Mutations in a nanobody designed against protoporphyrinogen IX dehydrogenase

The target was protoporphyrinogen IX dehydrogenase [quinone] from Escherichia coli O157:H7.

Target sequence: MKTLILFSTRDGQTREIASYLASELKELGIQADVANVHRIEEPQWENYDRVVIGASIRYGHYHSAFQEFVKKHATRLNSMPSAFYSVNLVARKPEKRTPQTNSYARKFLMNSQWRPDRCAVIAGALRYPRYRWYDRFMIKLIMKMSGGETDTRKEVVYTDWEQVANFAREIAHLTDKPTLK

Starting nanobody, numbered sequentially along the chain: EVQLVESGGGLVQPGGSLTLSCAASGFTISGYLMAWYRQAPGKKRELVAGIGSDGSTIYDDSVKGRFTISRDNAKNSVYLQMNSLRAEDTAVYYCARYDPDDPDLGQAVWGQGTLVTVSS

The predicted pose of the binder on its target:
């Protein structure tokens, strides 16, 4: 039985984290498949004994395909060991790295029918060269006000890879859920 | 309650000028990134100008030299001075507030918009 890792990404960092999780799980003796949630309509759930879904924020919203996938599959996701990771730039601040202190993750978890067994809030990456021009300029102004990076030719990775490795260990030790009823 | 209310739109001839105002209530603009957007019929909403809490500004290339964004923290208001107006400037103009600590640009507050029509 394998772990399924699904990602929803806008600039690639959520995918990089998914790949890192898969590598860490392999070192723990757990095989994992990594797939883009935007390209999967119906997983072959019978092949997997746990599921991880990661999603990034775009203008305060998770991608609609990610949201629709979770709505469609909430019952299945709730019936098996599952974990969620939210990727956003607000989490570059350590105090914003929990579901309780990060408003994007908190709002998603409050409004979702899916109840993951574990949740992580992981800092993403500043990817200026990959942004549309107006996103680049607006993000530059915010970063200027907060004392952050403003060179729009650069990329800055804020991801704490030790946090990701710890999350992989949590995923590896998920307990099976009791049968409903 | 946090609100943004735009005013100053109207009908103007090409080459004319208008000043748009955005009055904020329920919060103090002094710590926020403020912006003007516009949406022409059948088009996506696009950034026109932004102004940071430190007074730093950004403009879309199509309005540079013609439009000026400003803020008056004492009046809790943001302005867009529009000069040398062209027919392509016809749009509904929206004021927006962004959280200065949120580079994910996620917590914009929008006004209801004010219509600018540039027509001969």

All structures and outcomes described here were computed, and none was measured.

The first mutant carried S56D in CDR2, and its predicted binding was stronger. The serine had rested against target K144, whereas the aspartate formed a salt bridge with it. Pairing opposite charges was the likely benefit, and this mutant became the best design so far.

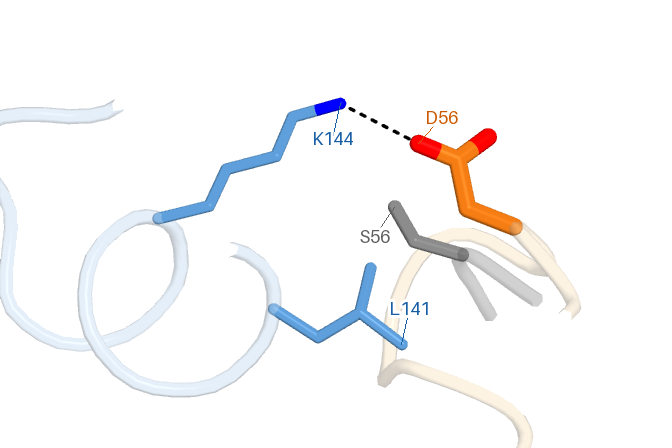
S56D beside target L141 and K144, with the old side chain gray, the new one orange and target residues blue. The close-ups each come from a single predicted structure, whose polar contacts are dashed; the discussion ignores those that don't recur across predictions.

Adding G52D and T57A in CDR2 with A108P in CDR3 left predicted binding about the same. Binder G52 had only grazed target L141, while D52 formed a salt bridge with target K144 and lay against M145. Neither of the other positions made a lasting contact. Binder L33 and S53 lost their contacts with target M145, perhaps offsetting the new interactions. The mutations were not kept.

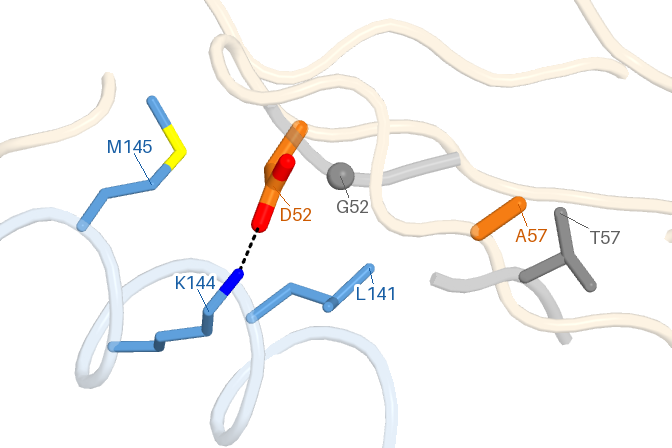
G52D and T57A with target L141, K144 and M145.

Y32L in CDR1 together with D104L in CDR3 brought a large predicted loss and was discarded. Binder Y32 had scarcely reached target M145, but D104 had packed against target I57 and L89 and hydrogen-bonded to the backbones of Y59 and L89. The mutant could not be placed reliably on the target. Removal of the aspartate was a plausible cause, although the two mutations were not separated.

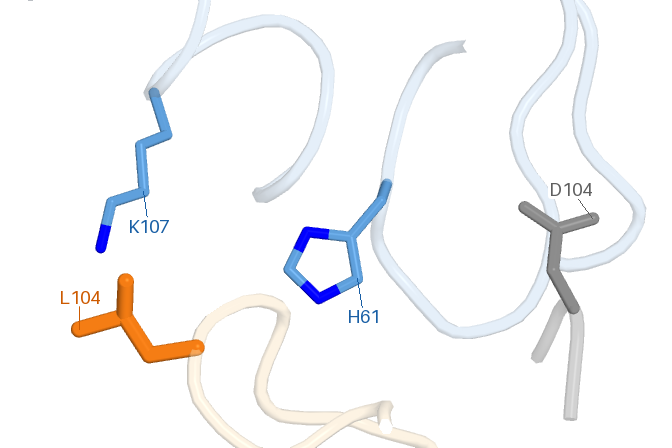
D104L with target H61 and K107, the old binder overlaid on the new pose.

With G52M in CDR2 and Q107F in CDR3, predicted binding was far weaker, and neither was retained. The glycine had lain near target L141 and the glutamine against target Y104. Either bulkier replacement might have been hard to accommodate, but the mutant's position was too uncertain to tell.

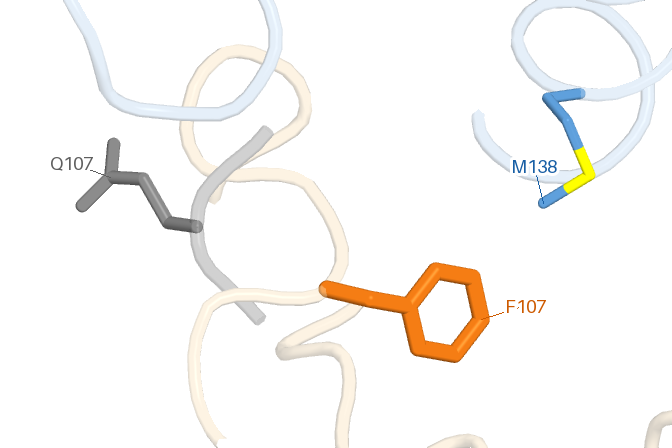
Q107F with target M138, the old binder overlaid on the new pose.

Q107M alone was predicted to be harmless but offered no advantage and was not adopted. The methionine gave up the glutamine's contact with target Y104 and found no steady partner, suggesting that this contact contributed little.

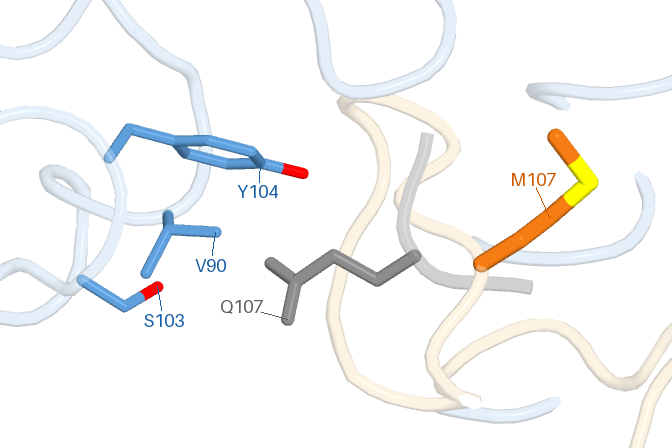
Q107M with target V90, S103 and Y104.

The CDR3 mutation P103Y was expected to hurt severely. The proline had nestled against target L89, R92 and M143, whereas the mutant had no dependable binding arrangement. Proline is compact and restricts the backbone, so tyrosine may have both crowded the site and loosened the loop. The proline stayed.

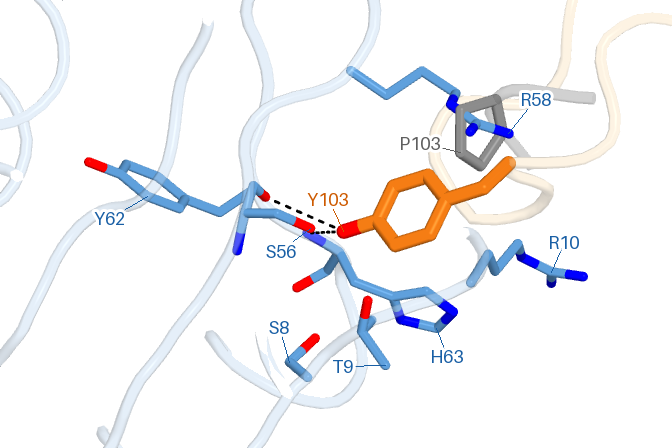
P103Y with target residues including R10, R58 and Y62, the old binder overlaid on the new pose.

Combining S53N in CDR2 with D104E in CDR3 gave a slight predicted gain. Binder residue 53 touched target M145 before and after. The glutamate kept the packing against target I57 and L89 and the hydrogen bond to the L89 backbone, and it also reached target N88 and Y104, although the backbone bond to Y59 was absent in this model. Greater reach with the same charge may have helped, but the credit could not be divided. Both mutations were carried forward.

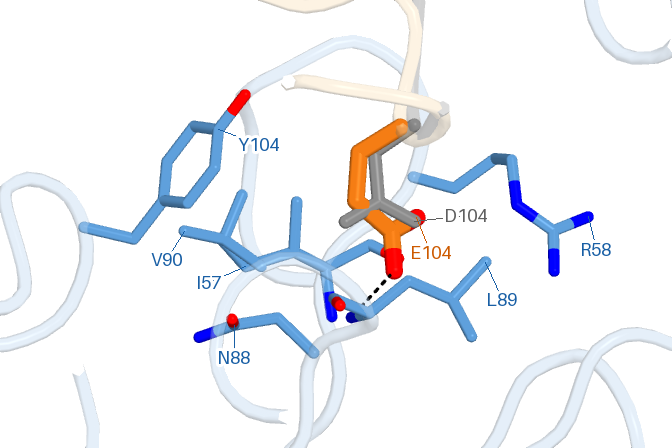
D104E with target I57, R58, N88, L89, V90 and Y104.

I58V in CDR2 made no appreciable difference to predicted binding and was set aside. The isoleucine had contacted target W133 and F137, and the shorter valine kept only F137. A smaller hydrophobic residue apparently sufficed.

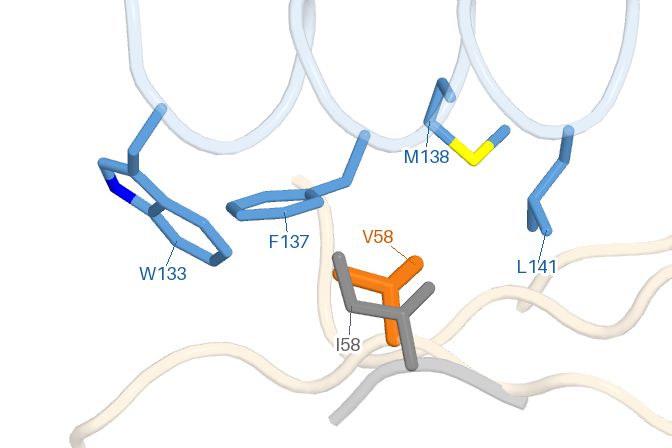
I58V with target W133, F137, M138 and L141.

G52A was neutral by the score. Where the glycine had brushed target L141, the added methyl group met target M145, and binder I58 gained contacts with target M138 and L141. This extra packing brought no evident benefit, and the best design so far was unchanged.

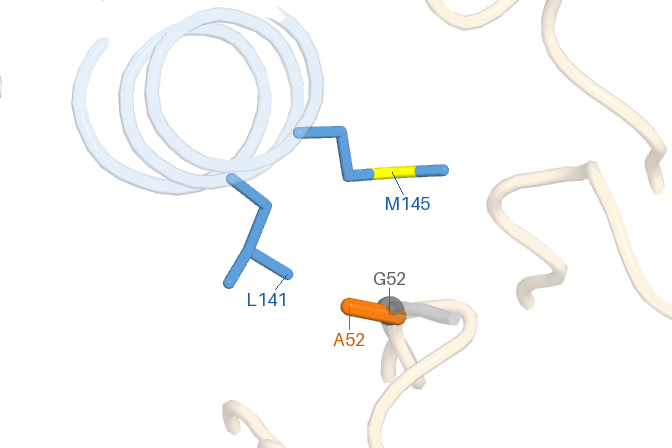
G52A with target L141 and M145.

A mutant with T57A in CDR2 and E104D and Q107G in CDR3 was predicted to bind about as well as the best design so far, and was not kept. Binder position 57 still lacked a stable partner, and position 107 remained marginal. The restored aspartate lost target Y104 but made the backbone bond to target Y59. Either acid therefore seemed acceptable at binder position 104, at least in this combination.

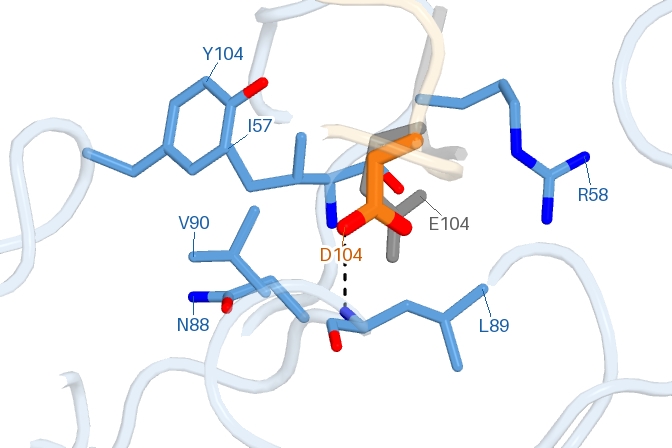
E104D with target I57, R58, N88, L89, V90 and Y104.

The paired CDR3 mutations P100V and P103V were predicted to be harmful and were dropped. Binder V100 kept the proline's contact with target M145 and added S146, but V103 held only target L89 and M143, losing R92 and I142. The neighboring binder residues D102 and E104 also lost packing, suggesting that one or both prolines had maintained the loop's shape.

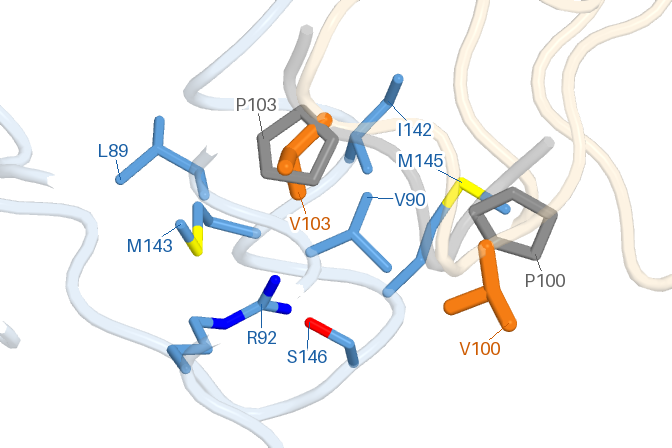
P100V and P103V with target residues including L89, R92, I142, M143 and M145.

T28S in CDR1 left the prediction essentially unchanged and was not taken up. Neither threonine nor serine engaged the target steadily, consistent with a position outside the interface.

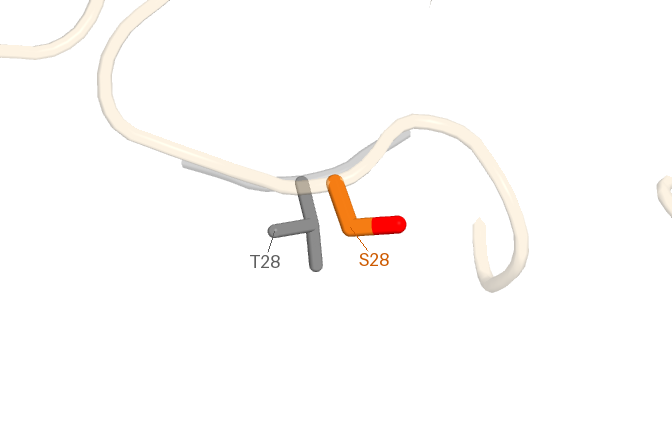
T28S, with no target residue near enough to draw.

The E104M mutant was inferior by the score, so the glutamate remained. Methionine packed against target R58, L89, Y131 and I139 and made the backbone bond to Y59, but it lost the hydrogen bond to the L89 backbone and the contacts with I57, N88 and Y104. A carboxylate is a much better hydrogen-bond acceptor than methionine's sulfur, and the new packing apparently did not compensate.

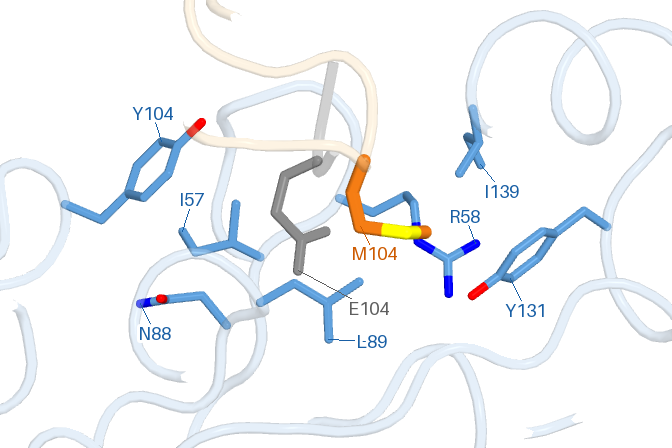
E104M with target residues including R58, L89, Y131 and I139.

D102L in CDR3 made predicted binding much weaker and was rejected. The aspartate had lain against target V90 and Y104 and hydrogen-bonded to the latter. With leucine, no trustworthy placement emerged. Because leucine is also branched but is nonpolar, the result pointed to a need for the aspartate's polar group.

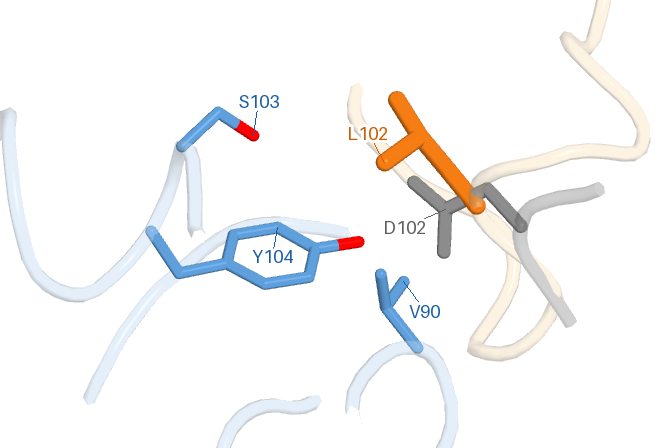
D102L with target V90, S103 and Y104.

Together, G52A and I58V in CDR2 and A108P in CDR3 were expected to help, and this mutant became the best design so far. Unlike the glycine, A52 packed against both target L141 and M145. Binder V58 kept target F137 and exchanged W133 for M138 and L141, while position 108 had no persistent contact in either form. G52A and I58V had each been neutral alone, so the gain seemed to require their combination, the proline, or all three. A closer hydrophobic fit and a stiffer CDR3 were both possible explanations.

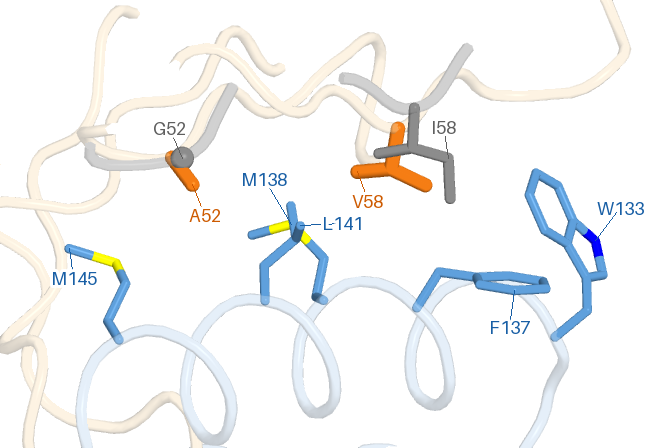
G52A and I58V with target W133, F137, M138, L141 and M145.

The CDR2 reversions A52G and D56S produced a predicted loss and were not retained. Glycine only skimmed target L141 and M145, and serine made a hydrogen bond to target K144 in place of the salt bridge. This agreed with the earlier result for S56D, though the lost methyl group may also have mattered.

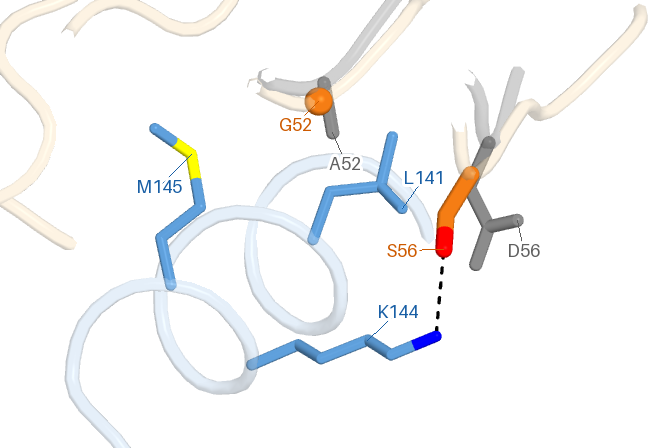
A52G and D56S with target L141, K144 and M145.

With T57A and V58F in CDR2 and Y98H in CDR3, predicted binding was weaker, and the mutant was discarded. Binder position 57 lost only a glancing contact with target L141. F58 kept target F137 and M138 and reached W133 and Y134 but left L141, while H98 hardly met target M138, against which the tyrosine had packed. Poorer coverage of this hydrophobic surface was a possible cause, but no single mutation could be blamed.

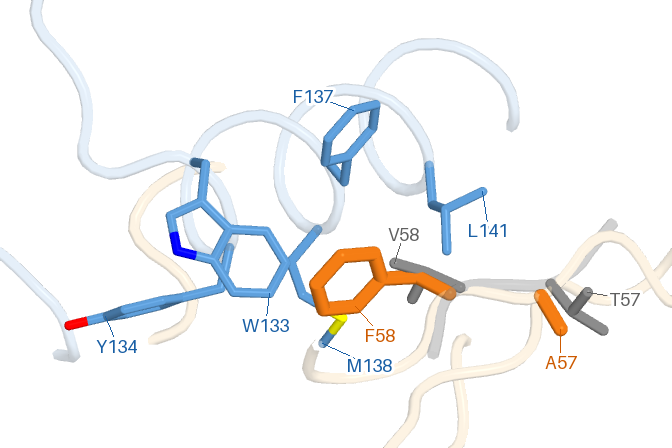
V58F and T57A with target W133, Y134, F137, M138 and L141.

The best design overall carried G52A, S53N, S56D, I58V, D104E and A108P. It was far superior to the starting nanobody by the score, although its interface was predicted with only moderate confidence.

Final sequence: EVQLVESGGGLVQPGGSLTLSCAASGFTISGYLMAWYRQAPGKKRELVAGIANDGDTVYDDSVKGRFTISRDNAKNSVYLQMNSLRAEDTAVYYCARYDPDDPELGQPVWGQGTLVTVSS

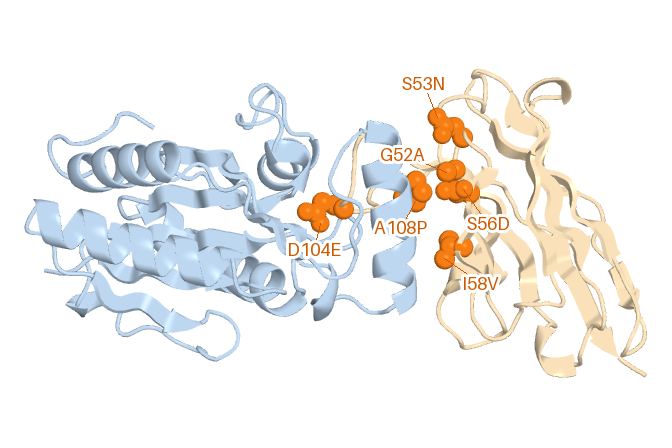
The final complex, with the target pale blue, the binder pale orange and side chains that differ from the start as orange spheres.

The predictions favored a binder whose CDR3 combined polar anchors with a compact, constrained loop. Binder D102 hydrogen-bonded to target Y104, and binder P103 fitted against target L89, R92, I142 and M143. Binder position 104 suited an acid able to bond to the target L89 backbone, with the final glutamate also pairing with target R58. Binder D101 formed a salt bridge with target K93, but was never varied.

Along the target helix from F137 to M145, the predictions favored hydrophobic packing, supplied by binder L33, L47, Y98, P100 and L105 with the modestly sized A52 and V58, and an aspartate at binder position 56 to meet target K144. They disfavored hydrophobic replacements for the acids at binder positions 102 and 104, and tyrosine at 103. Replacing both P100 and P103 with valine was also unfavorable, as were the combinations that placed methionine at binder position 52 or phenylalanine at 58 or 107.